# Side-chain changes in a minibinder against TsaC

The target is the TsaC protein from Bacillaceae.

Target sequence: MKYRHYAPNAPFYLVDGTREQIQQLVNERRNEGLKVGVMTTKENQEFYDADFVIACGERARLESVAEALYGTLRAFNQEDLDIIFGEVYPEQGVGQAIMNRLSKASGLQIIEK

Starting minibinder sequence: MTKKQEEELLDVILYKEAQAYFALMDFAAEQFGEDSEETAKLQKALGKLVREAFDEIKDKARKIAKEFQ

Predicted starting complex, target first:
Amino acid sequence: MKYRHYAPNAPFYLVDGTREQIQQLVNERRNEGLKVGVMTTKENQEFYDADFVIACGERARLESVAEALYGTLRAFNQEDLDIIFGEVYPEQGVGQAIMNRLSKASGLQIIEK
Amino acid sequence: MTKKQEEELLDVILYKEAQAYFALMDFAAEQFGEDSEETAKLQKALGKLVREAFDEIKDKARKIAKEFQ
């Protein structure tokens, strides 16, 4: 049985840092010639400048993030991307379930800033 | 219950509900494929039901917490 539960085809990294730190990583990868995706929420969507930015629900209502998670992870495969950075969430309640799923989708590739 | 105890109860319940939803999506992806039309349709239907269930269980948990006052 393959252990690829919703993981995008492109390498997917979770970034435990600020949106400014994520944007810095985006800039660095794009300067290397890579196509970069960002998985964020509606609140931060306008902040990012990347090759593809998709909002996975609203950070103010984590239930909406959980609801959209599957579709958002799969949506990256419709784009020509080399690497994807994702935001992290509070590990309480729904957020704990979200982080469990995202950690699996990233293959435990978590960048701590 | 205290406010802190109520929030801890909600955290436990909501975690379990979110995990159940993800398990149902795992089942759909295994049965129909990750990118299939069937999985997408099921996600839409289950997503709506799960959102409604989140709202309902929050309300019921808060009522229960008040009964322990």
């Amino acid at each position: 049985m393959k252990y690829r539960h919703y993981a995008p085809n492109a390498p997917f990294y979770l970034v435990d840092g600020t949106r400014e730190q994520i944007q810095q990583l985006v800039n660095e990868r794009r300067n290397e010639g890579l196509k970069v995706g960002v998985m964020t929420t509606k609140e931060n969507q306008e902040f990012y400048d990347a090759d593809f930015v998709i909002a996975c629900g609203e950070r103010a209502r984590l239930e909406s993030v959980a609801e959209a998670l599957y579709g958002t992870l799969r949506a990256f495969n419709q784009e020509d991307l080399d690497i994807i950075f994702g935001e992290v969430y509070p590990e309480q309640g729904v957020g704990q379930a979200i982080m469990n799923r995202l950690s699996k989708a990233s293959g435990l590739q978590i960048i701590e800033k | 219950m205290t406010k802190k105890q109520e929030e801890e109860l909600l955290d436990v319940i909501l975690y379990k509900e979110a995990q159940a939803y993800f398990a149902l999506m795992d089942f759909a992806a295994e049965q129909f494929g990750e990118d299939s039309e069937e999985t997408a349709k099921l996600q839409k239907a289950l997503g709506k039901l799960v959102r409604e269930a989140f709202d309902e269980i929050k309300d019921k948990a808060r009522k229960i917490a008040k009964e322990f006052q």

All structures and binding effects here are computed predictions, and experiments might show something different.

## Tyr15Lys

The first candidate changes Tyr15 in the binder's first helix, where the ring lies against target Gly93, Gln96 and Ala97. In the Tyr15Lys variant, predicted recognition of the target is improved over the starting design, and it becomes the reference on which further changes are made.

The lysine stays against Gly93 and Gln96, leaves Ala97 and donates a hydrogen bond to Gln96. Other contacts rearrange, and binder Asp55 loses its salt bridge to target Arg61. A flexible, polar side chain probably suits this spot better than a ring.

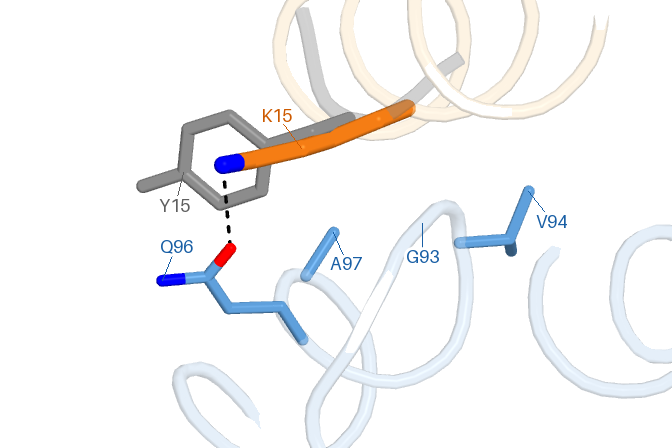
Tyr15Lys near target Gly93, Val94, Gln96 and Ala97, with the old side chain in gray, the new one in orange and target residues in blue. Throughout, dashed lines are the polar contacts of just the one model drawn; the discussion ignores those that don't recur across predictions.

## Ala29Asn

Ala29, farther along the binder's first helix, touches target His5 and Tyr6. Against the target, the Ala29Asn variant is predicted to perform worse than the reference, so alanine stays.

The asparagine keeps only the Tyr6 contact. Its larger amide may be awkward to fit here, and it finds no hydrogen bond on the target to repay the cost of shedding water.

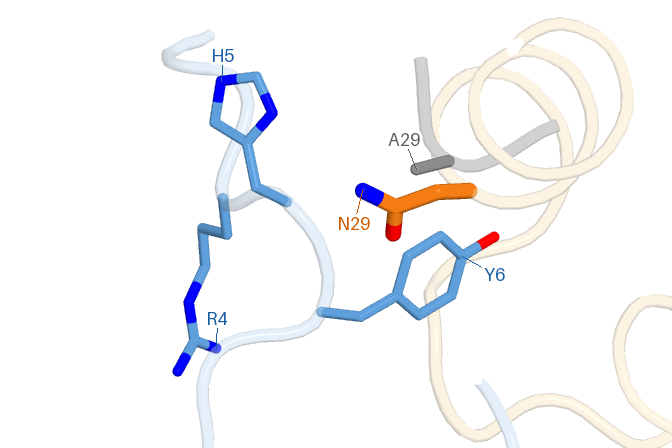
Ala29Asn beside target Arg4, His5 and Tyr6.

## Met25Phe

Binder Met25, in the first helix, rests against target Tyr6 and Tyr70, and its backbone hydrogen bonds to Tyr6. With Met25Phe in place, the binder is expected to outbind the reference, and the change is carried forward.

The phenylalanine meets target Glu67 and Tyr70. Binder Leu14 and Glu17 now reach target Glu63, and binder Tyr21 reaches target Ala66, although a few contacts lapse, including the packing of binder Lys15 against target Gln96. The rigid ring plausibly fits beside Tyr70 better than methionine and helps seat one helix along the other.

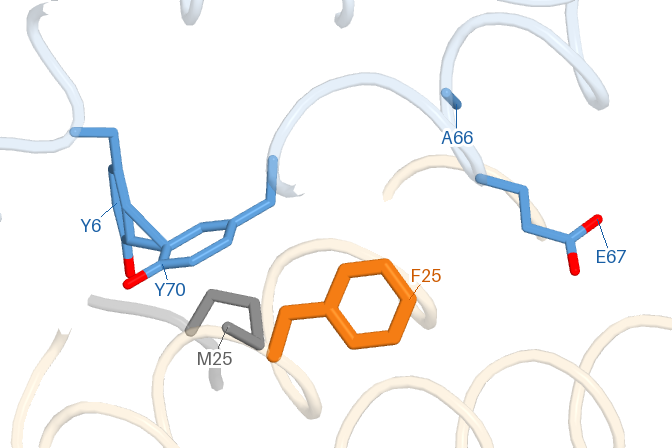
Met25Phe among target Tyr6, Ala66, Glu67 and Tyr70.

## Ala29Leu

This candidate puts leucine in place of binder Ala29, which now touches only target Tyr6. Following Ala29Leu, the modelled complex shows severely impaired binding, and the reference stands.

The leucine reaches both Tyr6 and Tyr70 of the target, but the binder shifts, giving up the contacts that its Leu14, Glu17 and Tyr21 have just gained. Since a polar and a nonpolar replacement both fare badly, size is the likely problem.

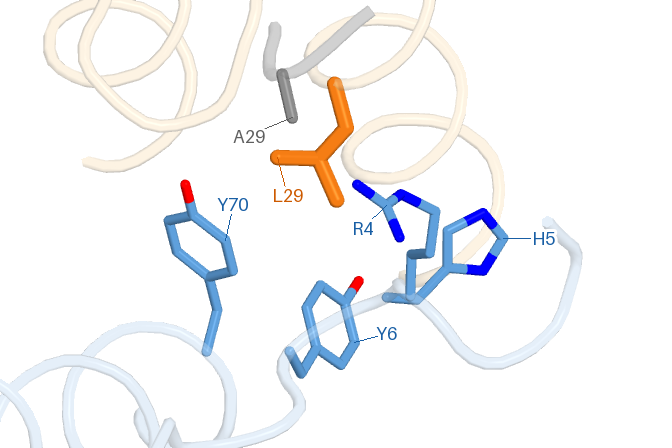
Ala29Leu with target Arg4, His5, Tyr6 and Tyr70.

## Tyr21His + Ala29Tyr

Two residues of the binder's first helix change together. Tyr21 lies over target Ala66 and Glu67 and hydrogen bonds to the latter, while Ala29 sits against target Tyr6. Tyr21His + Ala29Tyr is predicted to impair binding greatly relative to the reference, and neither change is kept.

The histidine retains both neighbors but lacks the hydrogen bond, and the new tyrosine touches target His5 and Tyr6. Bulk at position 29 is again a reasonable suspect, though the histidine could share the blame.

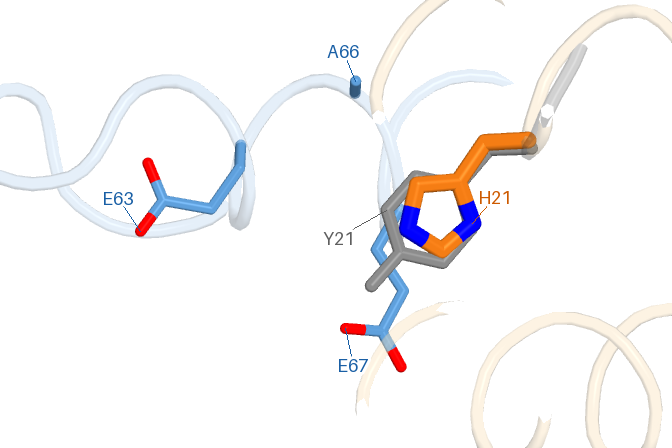
Tyr21His beside target Glu63, Ala66 and Glu67.

## Lys58Glu

Lys58, in the binder's second helix, forms a salt bridge with target Glu63. In the Lys58Glu variant, computed recognition of the target is far poorer than in the reference, so lysine is retained.

The variant cannot be placed reliably on the target, which leaves no new contacts to read. Reversing the charge presumably turns attraction to Glu63 into repulsion.

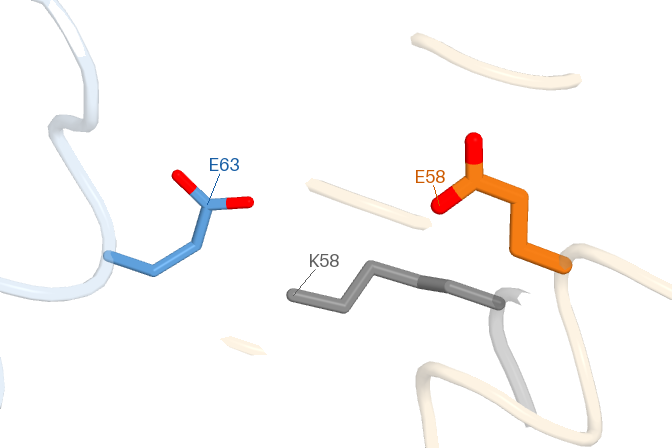
Lys58Glu and target Glu63.

## Leu14Gln

Binder Leu14, in the first helix, touches target Glu63 and Val94. The Leu14Gln variant is predicted to perform on par with the reference, which remains unchanged.

The glutamine keeps Glu63 and lets go of Val94. That small hydrophobic contact seems to contribute little, and a polar residue of similar size is tolerated.

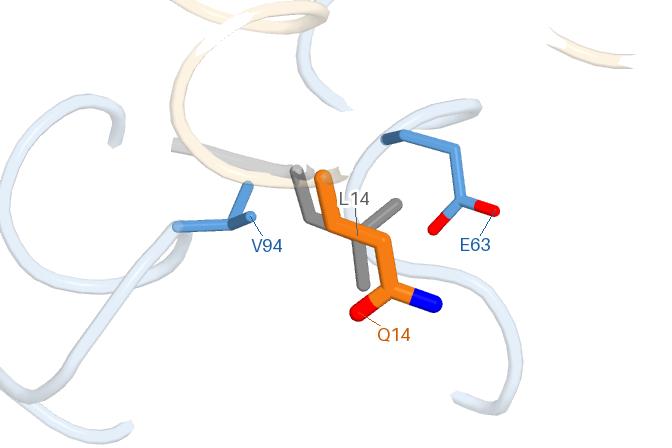
Leu14Gln near target Glu63 and Val94.

## Tyr21Leu + Gln43Ser

Here each binder helix carries a change. Tyr21 contacts target Ala66 and Glu67, with a hydrogen bond to the glutamate, and Gln43 in the second helix leans on target Tyr70. With Tyr21Leu + Gln43Ser in place, the binder is expected to underperform the reference, and the pair is dropped.

Both new residues keep the same neighbors, but the hydrogen bond to Glu67 goes, while binder Phe25 and Asp26 gain contacts with target Tyr6. The smaller side chains may cover the target helix less fully, but their effects cannot be separated.

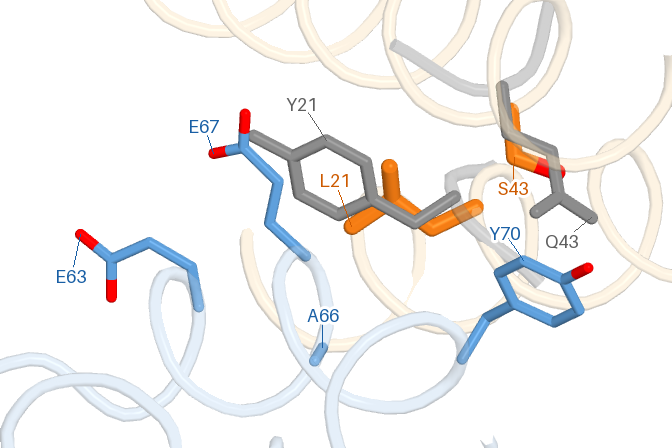
Tyr21Leu + Gln43Ser with target Glu63, Ala66, Glu67 and Tyr70.

## Phe22Glu + Glu34Val

Binder Phe22 projects from the first helix into a pocket formed by target Ala66, Leu69, Ala97, Ile98 and Arg101. Glu34, in the binder's loop, touches target Arg4 and forms a salt bridge with target Arg74. Following Phe22Glu + Glu34Val, predicted binding falls far below that of the reference, and both changes are discarded.

No dependable bound arrangement emerges. Burying a carboxylate in a largely hydrophobic pocket should be costly, and valine cannot pair with the arginine, so either change could be responsible.

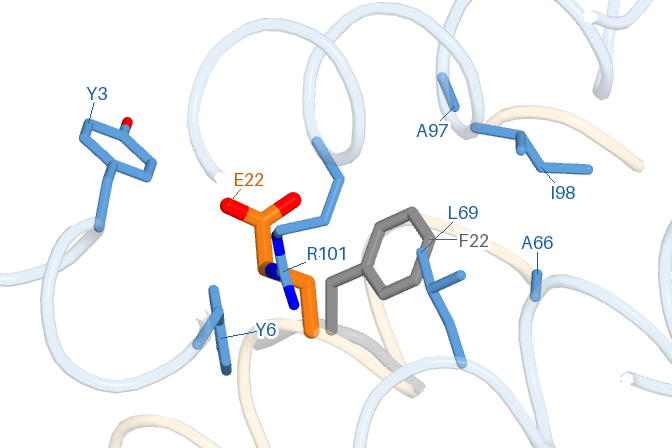
Phe22Glu among target Tyr6, Ala66, Leu69, Ala97, Ile98 and Arg101.

## Asp11Asn + Gln43Trp

Asp11, in the binder's first helix, has no persistent contact with the target at this stage, while binder Gln43 touches only target Tyr70. Asp11Asn + Gln43Trp is predicted to improve binding, and this candidate becomes the reference.

Asn11 likewise finds no lasting partner, but the tryptophan spreads across target Tyr6, Tyr70, Gly71 and Arg74. Glycine leaves room on a helix surface for a broad ring, and tyrosine and arginine are good neighbors for an indole. That makes Trp43 the likelier source of the gain, although removing the charge at position 11 may also contribute.

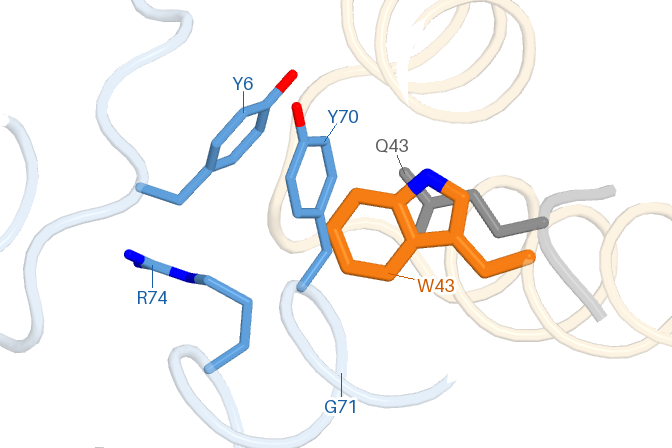
Gln43Trp beside target Tyr6, Tyr70, Gly71 and Arg74.

## Phe22Gln + Ala29Ile

Binder Phe22 now touches target Tyr70 as well as its earlier pocket, and binder Ala29 remains against target Tyr6. In the Phe22Gln + Ala29Ile variant, predicted recognition is much poorer than in the reference, so neither change is adopted.

The bound position is too uncertain to assign contacts. Even a neutral amide is probably a poor substitute for the ring in that pocket, but isoleucine also adds bulk at position 29, which might suffice to explain the loss.

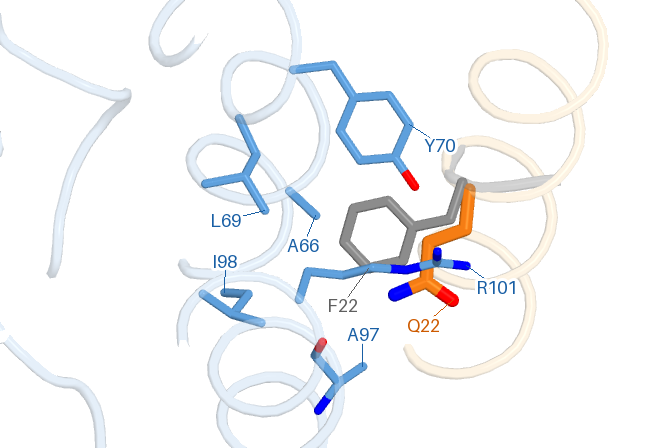
Phe22Gln laid onto the earlier design's pose, with target Ala66, Leu69, Tyr70, Ala97, Ile98 and Arg101.

## Phe25Asp

This candidate replaces binder Phe25, whose ring lies against target Glu67 and Tyr70. Against the target, the Phe25Asp variant is computed to perform worse than the reference, and phenylalanine stays.

The aspartate still touches Tyr70 and makes a backbone hydrogen bond to target Tyr6, but it leaves Glu67. The hydrogen bonds from binder Tyr21 to target Glu67 and from binder Asp26 to target Tyr70 also disappear. A short acid likely offers too little nonpolar surface and may be repelled by Glu67.

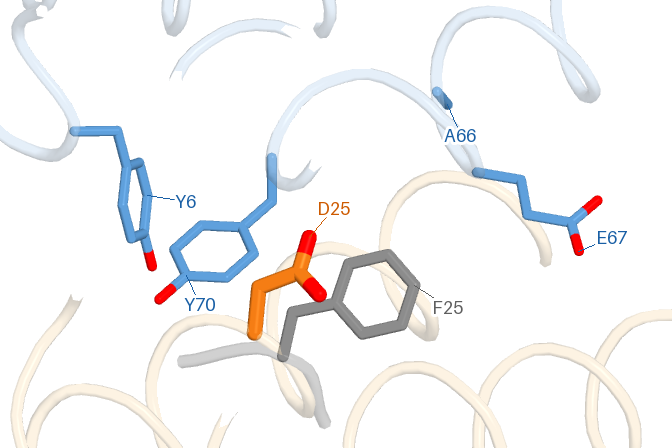
Phe25Asp among target Tyr6, Ala66, Glu67 and Tyr70.

## Glu30Met

Glu30 lies near the end of the binder's first helix and makes no consistent contact with the target. With Glu30Met in place, the binder is predicted to underperform the reference by a wide margin, so glutamate is kept.

The methionine has no regular partner either, and the contacts do not explain the result. An effect on overall charge or on the binder's own fold is conceivable.

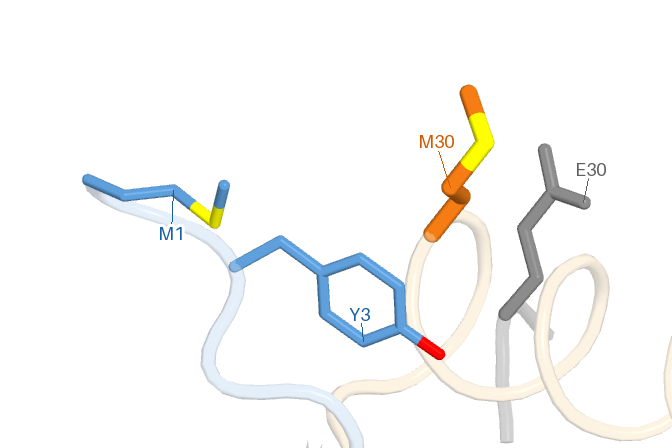
Glu30Met with target Met1 and Tyr3.

## Glu34Ser

In the current reference, the binder's loop residue Glu34 lies against target Tyr6 and Arg74 and forms a salt bridge with the arginine. Following Glu34Ser, the modelled complex shows much weaker binding, and the change is set aside.

The serine touches only target His5. Nearby contacts reshuffle: binder Ala29 moves from target Tyr6 to His5, and binder Asp26 loses its hydrogen bond to target Tyr70. The long acidic side chain probably anchors the loop on Arg74 and keeps its neighbors in register.

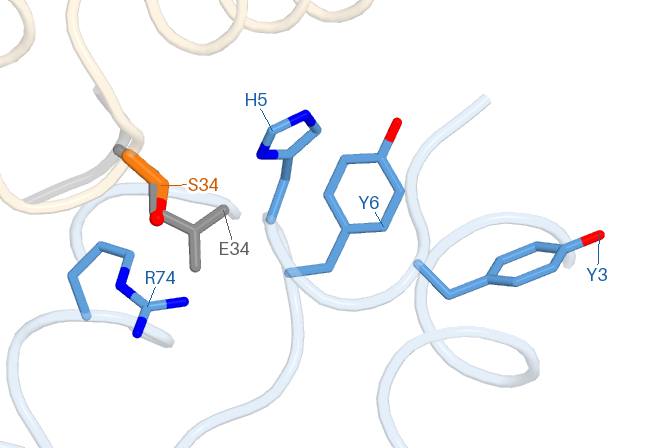
Glu34Ser near target Tyr3, His5, Tyr6 and Arg74.

## Tyr21Phe

This change removes just the hydroxyl from binder Tyr21, which covers target Ala66 and Glu67 and hydrogen bonds to Glu67. Tyr21Phe is predicted to have essentially no effect on binding, and the reference keeps its tyrosine.

The phenylalanine covers the same residues without the hydrogen bond, suggesting that the ring does the useful work. Loss of that bond alone is therefore unlikely to explain the earlier candidates with histidine or leucine here.

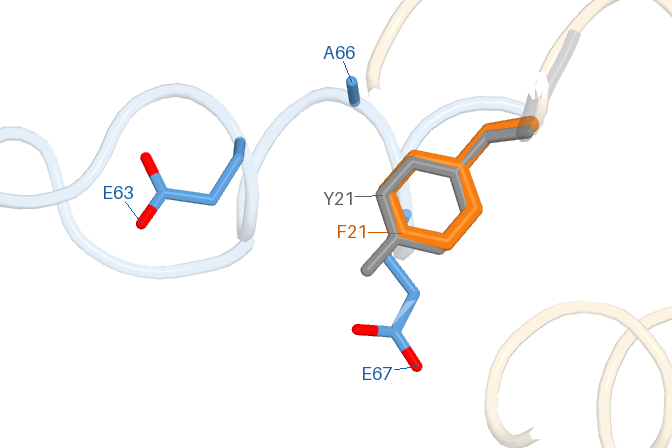
Tyr21Phe beside target Glu63, Ala66 and Glu67.

## Lys15Leu

Binder Lys15, which by now touches only target Gly93, is changed to leucine. In the Lys15Leu variant, predicted recognition is far poorer than in the reference, so lysine remains.

The leucine contacts target Gly93, Gln96 and Ala97, as the starting tyrosine does. Meanwhile binder Leu14 and Glu17 leave target Glu63, and binder Tyr21 leaves target Ala66. A hydrophobic residue here may draw the helix toward Ala97 at the expense of those contacts, or the positive charge itself may matter.

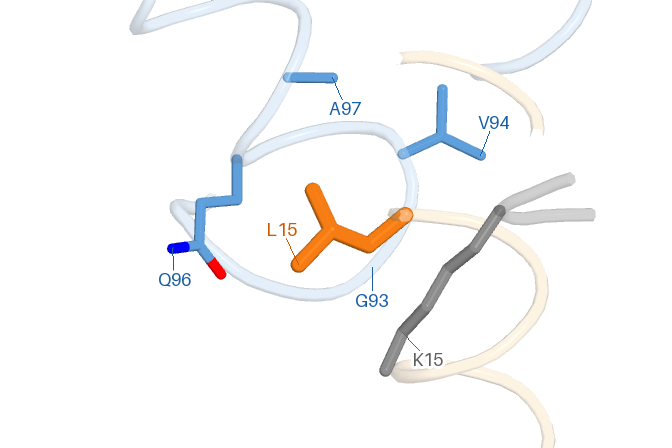
Lys15Leu near target Gly93, Val94, Gln96 and Ala97.

## Asp11Asn + Tyr15Lys + Met25Phe + Gln43Trp

The best design overall carries these four changes and is predicted to bind far better than the starting design, with a confidently modelled interface.

Final sequence: MTKKQEEELLNVILKKEAQAYFALFDFAAEQFGEDSEETAKLWKALGKLVREAFDEIKDKARKIAKEFQ

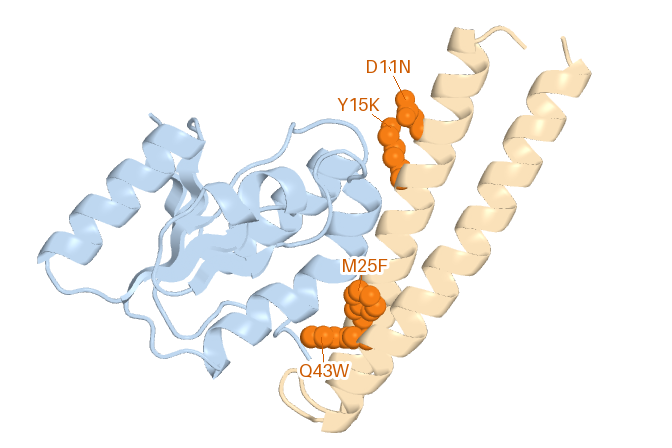
The whole final complex, with the target in pale blue, the binder in pale orange and the side chains that differ from the start as orange spheres.

The predictions favor a binder with an aromatic face. Its Phe22 fills the pocket around target Leu69, Ala97 and Ile98, its Phe25 lies against target Glu67 and Tyr70, and either tyrosine or phenylalanine serves at position 21. Binder Trp43 extends this face over target Gly71 and Arg74. The evidence for positions 22 and 43 rests on contacts and paired changes.

Around that face they favor complementary charges: binder Glu34 against target Arg74, and binder Lys58 against target Glu63. Binder Asp26, Asp35 and Arg51 also form salt bridges, with target Arg101, Arg74 and Glu67 respectively, though no candidate tests them. Among the residues tried, lysine is preferred at binder position 15 and alanine at 29, while position 14 accepts leucine or glutamine.

The predictions argue against bulk at position 29, a hydrophobic residue at 15, an acid at 25 or 58, loss of the acid at 34, and probably any polar replacement for Phe22. They also favor keeping the binder's Glu30, even though it has no lasting partner on the target.